# Minibinder variants against an ArsR family regulator

The target is an ArsR family transcriptional regulator from a Chloroflexota bacterium.

Target sequence: MTIQPTESIAARDLRLLRDLYRALADPTRLRVCAILGESGPLSVNELSSRVGLSQPLMSWHLRILRTAGLIETRPHGREKLCALRPSAFEALAAAQRRLVAGDLRVAAAAGLDSGGLLGVR

Starting binder: SYEVDRIFSEAKELVDIITTDPERSVKLAKSLLRRAEKAVEEAKGGSGDEKIIANLALASMRILHAEVMKNS

Modelled complex:
């Protein structure tokens, strides 16, 4: 019986960030995310046209984003549309809040000069 | 160049070594934070997409830096 999980909450947050950073480490994929955030769901054809890439290359980028959990495919009439998964961005925001809260508790517990750390807020 | 994609690529590398090479992790975290700050400054003259992307990098590197300092 374990009192703690094998992996800490901070380590899970870092692994989540690592996976997301890997998927976002490409200027095309960053732009696809921005376009989908502004426009809502779009087909591969529409994304290919806006970004200026062939459909096979766009599909390859979309697969990377989908595997990382950043986008999903939704049926819509006769087509499939790619959309951002808001839950992935909510998970990122939640991880950020947990890490920031952890830094404050650690700094306070250690007796560090918290003036600079508290100013991060 | 704005190098935001390289910032994310190196952030992934930092996560891979954070438990095995803490001295390098601290140096890299500091470097990535400075580069993300510069990317935001340079993006002020750029497109909306460039600003959004640079600010995402800065927010991400602030969190990563804080976590590395906590574990070092």
């Amino acid at each position: 019986m374990t009192i703690q999980p094998t992996e800490s909450i901070a380590a899970r947050d870092l692994r989540l960030l690592r996976d997301l950073y890997r998927a976002l480490a490409d200027p095309t994929r960053l732009r696809v995310c921005a376009i989908l955030g502004e426009s809502g769901p779009l087909s591969v054809n529409e994304l290919s046209s806006r970004v200026g890439l062939s459909q096979p290359l766009m599909s390859w980028h979309l697969r990377i984003l989908r595997t990382a959990g950043l986008i999903e495919t939704r049926p819509h009439g006769r087509e499939k549309l790619c959309a951002l998964r808001p839950s992935a961005f909510e998970a990122l925001a939640a991880a950020q809040r947990r890490l920031v809260a952890g830094d404050l508790r650690v700094a306070a517990a250690a007796g560090l000069d918290s003036g600079g750390l508290l100013g991060v807020r | 160049s704005y190098e935001v994609d390289r910032i994310f690529s190196e952030a992934k590398e930092l996560v891979d070594i954070i438990t095995t090479d803490p001295e390098r992790s601290v140096k890299l975290a500091k470097s990535l934070l400075r580069r993300a700050e510069k990317a935001v400054e340079e993006a002020k003259g750029g497109s909306g997409d460039e600003k959004i992307i640079a600010n995402l990098a800065l927010a991400s590197m602030r969190i990563l830096h804080a976590e590395v300092m906590k574990n070092s």

All structures and binding effects described here, however reasonable they look, are computed rather than measured.

## Variant 1

The starting binder, the first reference, receives p.Ile52Trp and p.Ile63Gly in helix 3. Ile52 has no stable target contact, while Ile63 rests against target Gln96. Together the mutations are predicted to boost binding greatly, and this variant becomes the reference.

Trp52 lies against target Cys33, Ala34 and Phe89, Gly63 only grazes Gln96, and binder Leu64 gains contact with target Tyr21. The large indole probably covers a hydrophobic patch that isoleucine cannot reach, although neither mutation is tested alone.

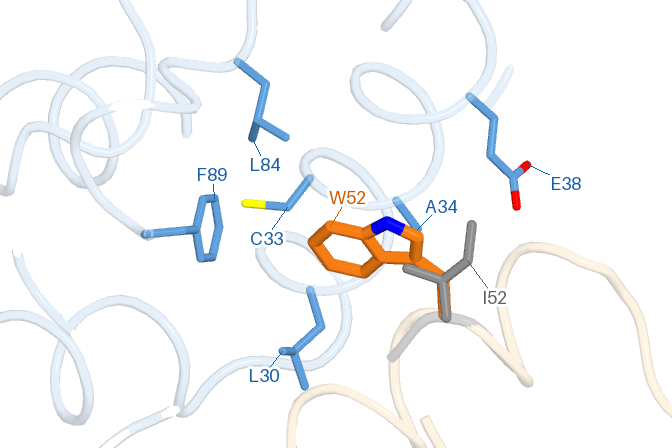
Binder p.Ile52Trp, with the old side chain (gray) overlaid on the pose of the new (orange), near target Cys33, Ala34 and Phe89 (blue). Only one of the repeated predictions is pictured each time, with dashes for its possible hydrogen bonds; the text follows the consensus of the predictions, so the two can differ.

## Variant 2

Mutation p.Ser1Trp replaces the binder's first residue, which has no lasting contact, and p.Lys70Val replaces a helix 3 residue that brushes target Leu99. The pair is predicted to diminish binding sharply and is dropped.

Trp1 meets target Arg31, Val70 has no steady partner, and binder Trp52 adds target Leu84. These contacts do not explain the loss.

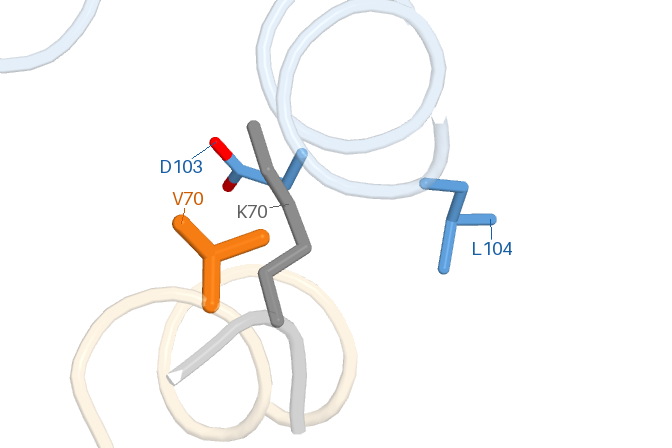
Binder p.Lys70Val near target Asp103 and Leu104, with the old binder overlaid on the new pose.

## Variant 3

Here p.Phe8Val and p.Trp52Phe shrink two binder aromatics. Phe8, in helix 1, sits among target Tyr21, Leu24, Ala25 and Leu30, while Trp52 covers target Cys33, Ala34 and Phe89. Predicted binding is greatly diminished, so the reference stays.

No reliable bound arrangement emerges. Both hydrophobic patches may be underfilled, but the two effects cannot be separated.

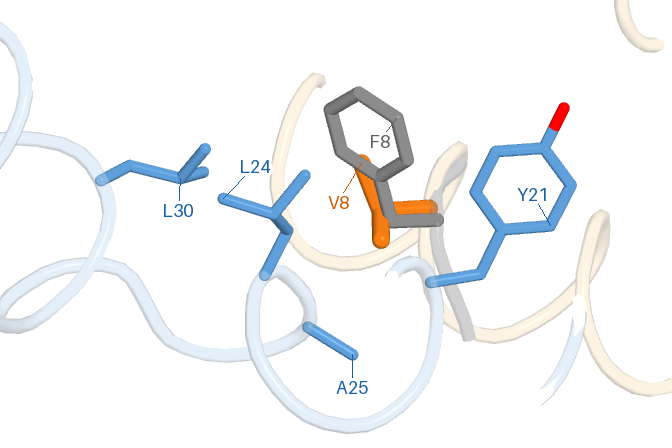
Binder p.Phe8Val, placed on the reference pose beside target Tyr21, Leu24, Ala25 and Leu30.

## Variant 4

The binder takes p.Phe8Leu, at the patch around target Tyr21 and Leu24, and p.Lys70Met, where lysine skims target Leu99. This combination is predicted to diminish binding strongly and is not kept.

The binder's placement is uncertain. Leucine preserves hydrophobicity with less surface than phenylalanine, which may matter in this background, but Met70 could also contribute.

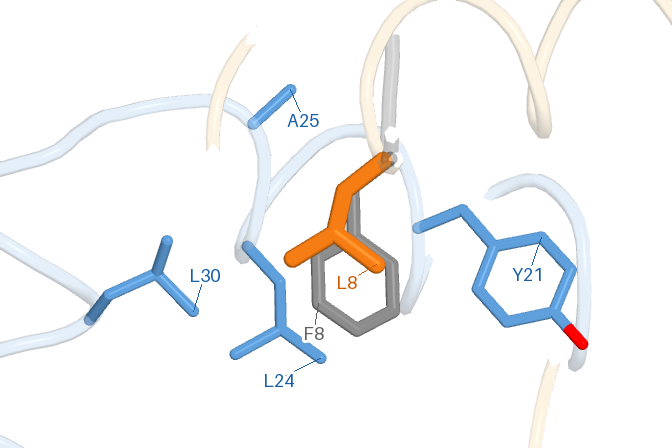
Binder p.Phe8Leu, overlaid on the reference pose with target Tyr21, Leu24, Ala25 and Leu30.

## Variant 5

Mutation p.Phe8Ile replaces the same ring beside target Tyr21, while p.Asn71His alters a helix 3 residue without a regular partner. The variant is expected to diminish binding severely, and the reference holds.

No dependable contacts can be assigned. Isoleucine branches close to the backbone and may fit this patch poorly, though its effect is not isolated.

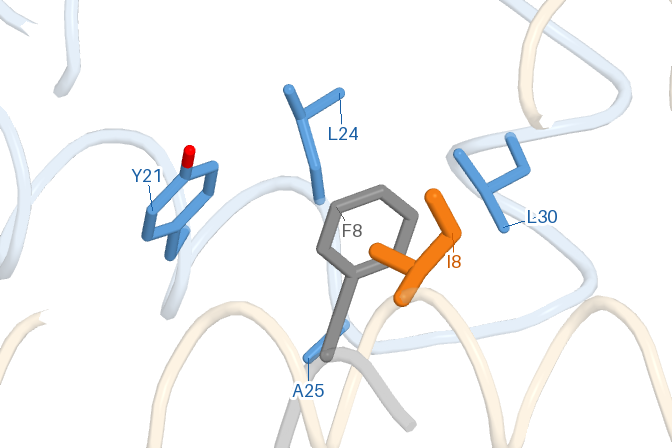
Binder p.Phe8Ile with target Tyr21, Leu24, Ala25 and Leu30.

## Variant 6

This variant combines p.Thr19Val, at a binder loop position with no stable contact, and p.Ile53Glu, where helix 3 leans on target Leu30 and Ala34. The mutations are predicted to diminish binding greatly, and neither is retained.

The model settles on no clear complex. A likely cause is the cost of stripping water from a carboxylate against nonpolar side chains.

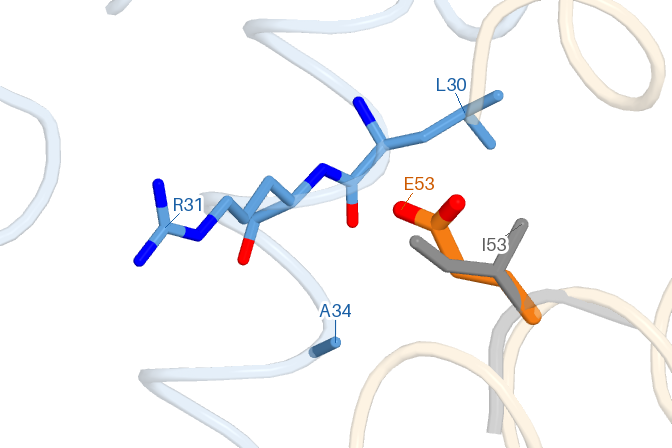
Binder p.Ile53Glu, set on the reference pose near target Leu30, Arg31 and Ala34.

## Variant 7

In the binder, p.Val4Trp enlarges a helix 1 residue touching target Leu30, and p.Trp52Asp replaces the indole on target Cys33, Ala34 and Phe89. Computed binding diminishes steeply, leaving the reference in place.

The bound geometry is unresolved. Aspartate presumably suits the hydrophobic patch poorly, and Trp4 may crowd its neighbours.

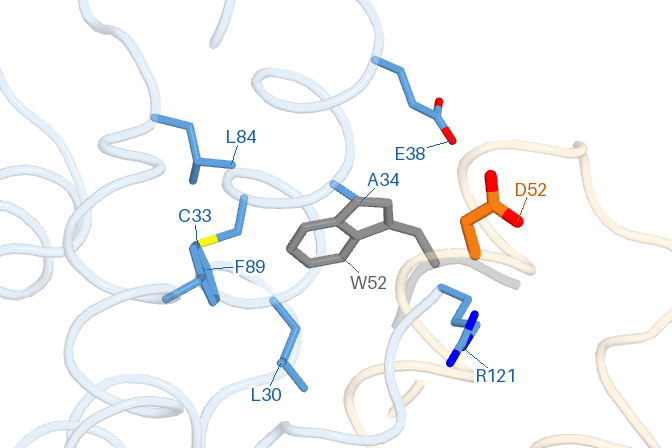
Binder p.Trp52Asp, superimposed on the reference pose by target Cys33, Ala34, Leu84 and Phe89.

## Variant 8

Binder helix 3 receives p.Ser60Ala and p.Asn71Gly. Ser60 touches target Tyr21, whereas Asn71 has no persistent contact. The pair is predicted to boost binding and is carried into the new reference.

The binder shifts, and the Ala60 backbone hydrogen-bonds to target Gln96. Binder Val15, Ile18 and Trp52 gain target Leu17, Leu99 and Gly37, respectively. Alanine favors helices and has no hydroxyl to bury, which may improve seating, but Gly71 may share the credit.

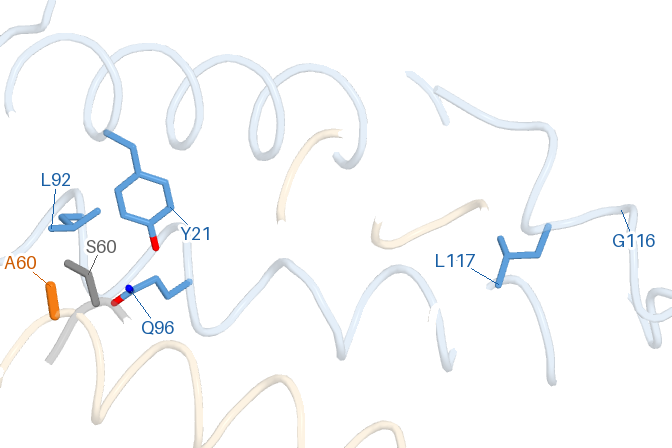
Binder p.Ser60Ala with target Tyr21, Leu92 and Gln96.

## Variant 9

Binder helix 1 takes p.Phe8Val and p.Asp16Glu. Phe8 occupies the patch around target Leu24, and Asp16 forms a salt bridge with target Arg18. These mutations are predicted to diminish binding sharply and are discarded.

No trustworthy pose results. Since glutamate preserves the charge, the short valine is the likelier cause, consistent with variant 3.

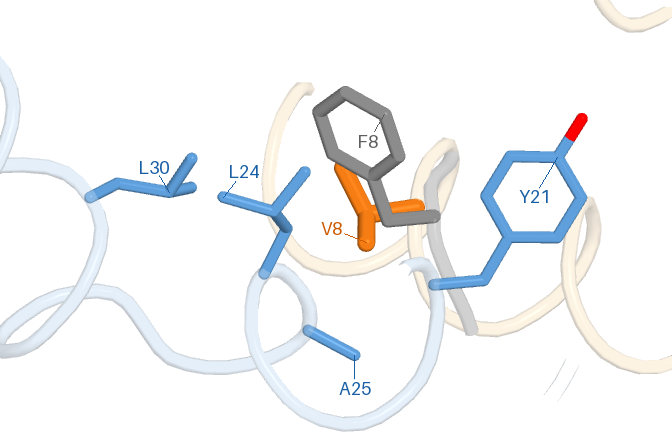
Binder p.Phe8Val on the reference pose, facing target Tyr21, Leu24, Ala25 and Leu30.

## Variant 10

The mutations are p.Val15Leu in helix 1 and p.Leu56Met in helix 3. Val15 contacts target Leu14, Leu17 and Tyr21, and Leu56 contacts target Leu24 and Phe89. Though conservative, the pair is predicted to diminish binding greatly, and the reference stands.

The binder moves, with Leu15 trading target Leu14 for Arg18. Met56 loses target Leu24, and binder Ile18 loses target Leu99. Poorer hydrophobic fit is a plausible reason, and either mutation could cause it.

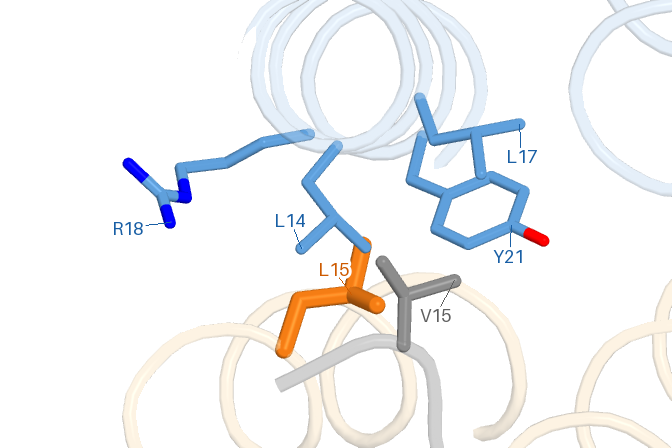
Binder p.Val15Leu among target Leu14, Leu17, Arg18 and Tyr21.

## Variant 11

Two binder lysines change through p.Lys12Leu and p.Lys70Glu. Lys12, in helix 1, lies against target Arg18 and Arg22, while Lys70 grazes target Val100. Predicted binding is essentially unchanged, so the reference is kept.

Leu12 retains both arginines and adds target Tyr21, while Glu70 makes no steady contact. Neither lysine appears essential.

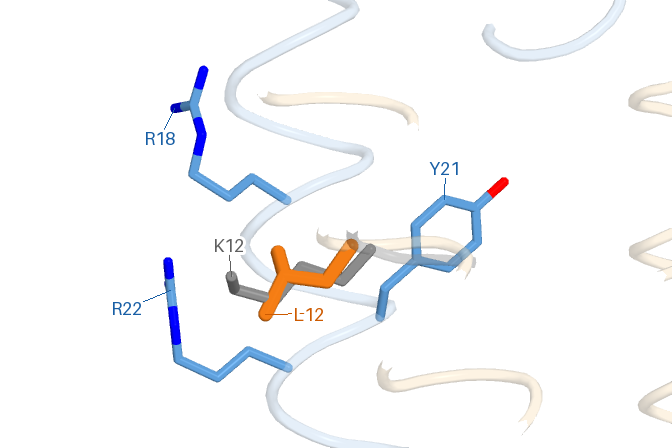
Binder p.Lys12Leu beside target Arg18, Tyr21 and Arg22.

## Variant 12

Mutation p.Phe8Glu replaces the ring among target Tyr21, Leu24, Ala25 and Leu30, and p.Pro22Tyr changes a helix 2 residue lacking stable target contact. The variant is predicted to diminish binding severely and is set aside.

The binder cannot be placed reliably. Burying a charge at position 8 is probably costly, although replacing proline could also disturb the fold.

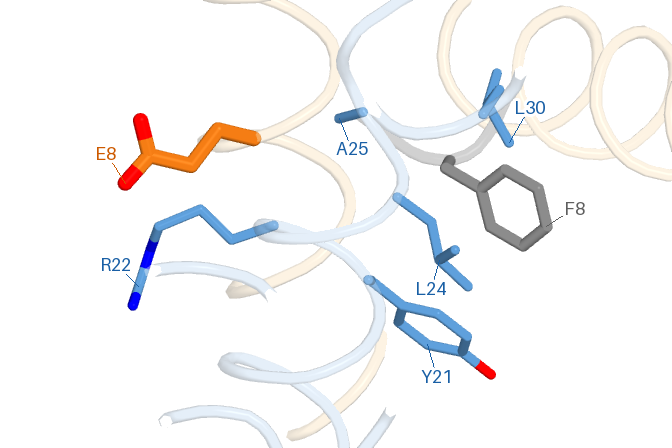
Binder p.Phe8Glu, overlaid on the reference pose near target Tyr21, Leu24, Ala25 and Leu30.

## Variant 13

In helix 3, p.Leu56Ala shortens a residue resting on target Leu24 and Phe89, and p.Leu64Lys replaces one lightly touching target Tyr21, Gln96 and Leu99. Modelled binding is greatly diminished, and both leucines stay.

There is no convincing bound model. Alanine may leave a cavity, while lysine brings charge to a largely nonpolar area.

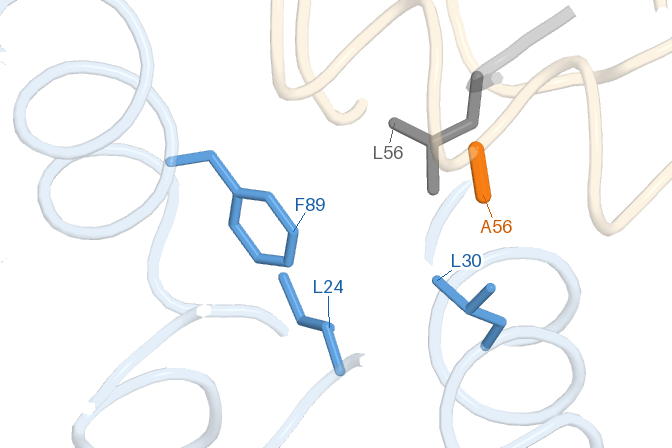
Binder p.Leu56Ala with target Leu24, Leu30 and Phe89.

## Variant 14

This variant pairs p.Lys12Ala with p.Glu67Val. Lys12 contacts target Arg18 and Arg22, and Glu67, in helix 3, contacts target Gln96, Arg97 and Val100. The combination is predicted to boost binding and becomes the reference.

Ala12 touches target Arg22, and Val67 meets target Gln96 and Leu99. Binder Asp16 gains a salt bridge to target Arg22, binder Met61 reaches target Tyr21, and binder Ile18 moves from target Leu99 to Leu14. Less repulsion near the arginines and nonpolar packing at position 67 may both help, though removing Lys12 brings no net gain in variant 11.

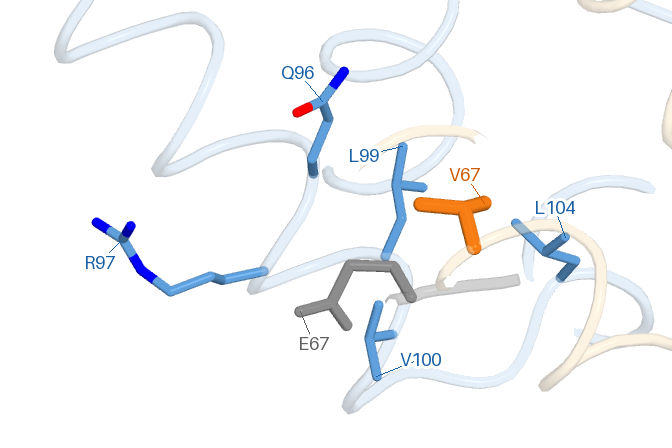
Binder p.Glu67Val near target Gln96, Arg97, Leu99 and Val100.

## Variant 15

Tryptophans enter through p.Val15Trp and p.Thr20Trp. Val15 touches target Leu14, Arg18 and Tyr21, while loop residue Thr20 has no regular partner. Binding is predicted to stay about level, and the reference remains.

Trp15 adds target Leu17 and Gln96, while Trp20 finds no steady contact. Among other gains, the binder's Ala60 backbone hydrogen-bonds to target Tyr21, but binder Leu64 loses that tyrosine. Position 15 seems to accommodate bulk, with gains and losses perhaps cancelling.

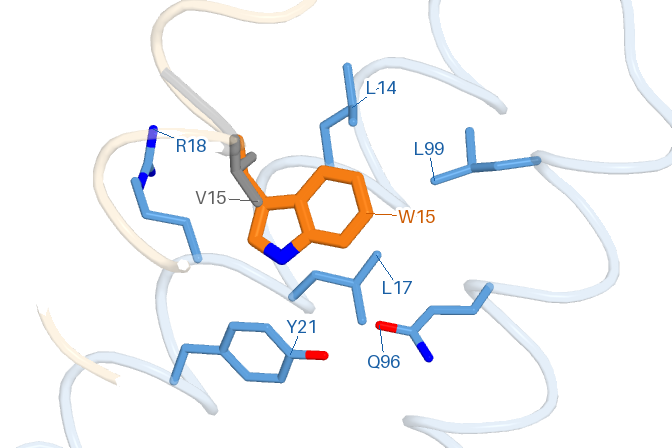
Binder p.Val15Trp among target Leu14, Leu17, Arg18, Tyr21 and Gln96.

## Variant 16

Mutation p.Ala12Glu alters a residue touching target Arg22, and p.Gly48Asn alters a helix 3 residue brushing target Glu38. The predicted effect on binding is negligible, so neither is adopted.

Glu12 contacts target Arg18 and forms a salt bridge with target Arg22, but binder Asp16 loses its own bridge to Arg22. One ion pair apparently replaces another. Asn48 still only brushes Glu38.

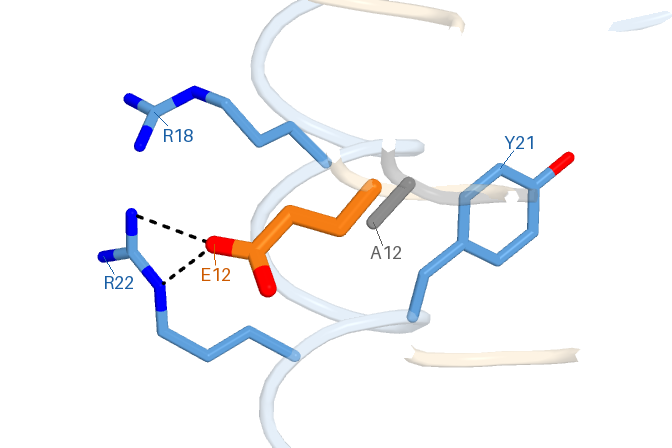
Binder p.Ala12Glu beside target Arg18, Tyr21 and Arg22.

## Variant 17

The binder receives p.Tyr2Asn, where its N-terminal loop rests on target Pro27, and p.Phe8Leu, at target Tyr21, Leu24, Ala25 and Leu30. Predicted binding is about the same, and the reference is retained.

Asn2 only skims Pro27, and Leu8 keeps the patch except for Tyr21. An aromatic ring therefore seems dispensable here. The contrast with variant 4 may reflect the intervening improvements or the different accompanying mutation.

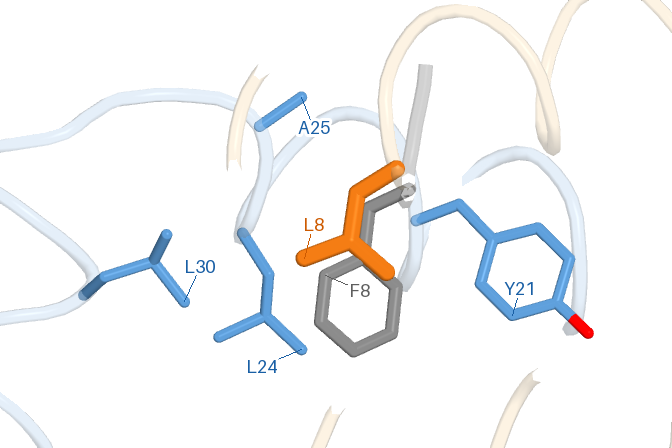
Binder p.Phe8Leu with target Tyr21, Leu24, Ala25 and Leu30.

## What the predictions favor

The best design is variant 14, carrying p.Lys12Ala, p.Ile52Trp, p.Ser60Ala, p.Ile63Gly, p.Glu67Val and p.Asn71Gly. Together these are predicted to boost binding greatly over the start.

Final binder: SYEVDRIFSEAAELVDIITTDPERSVKLAKSLLRRAEKAVEEAKGGSGDEKWIANLALAAMRGLHAVVMKGS

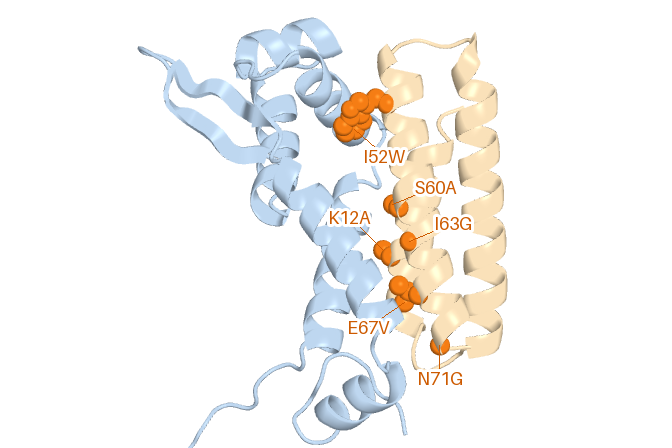
The final complex, with the target pale blue, the binder pale orange and side chains that differ from the start as orange spheres.

Because mutations come in pairs, preferences at single positions are inferences. The predictions favor a hydrophobic centre, with binder Trp52 on target Cys33, Ala34, Leu84 and Phe89, binder Ile53 on target Leu30 and Ala34, and binder Leu56 on target Leu24 and Phe89. Binder position 8 suits phenylalanine, or leucine in some backgrounds, against target Leu24, Ala25 and Leu30.

Around this centre, they favor a binder with an acidic residue at 16 for target Arg18 and Arg22, a nonpolar residue at 15, and Ala60 and Val67 near target Gln96. Binder position 12 tolerates varied chemistry. The predictions argue against charge at 8, 52 or 53, valine or isoleucine at 8, and smaller side chains at 52 or 56.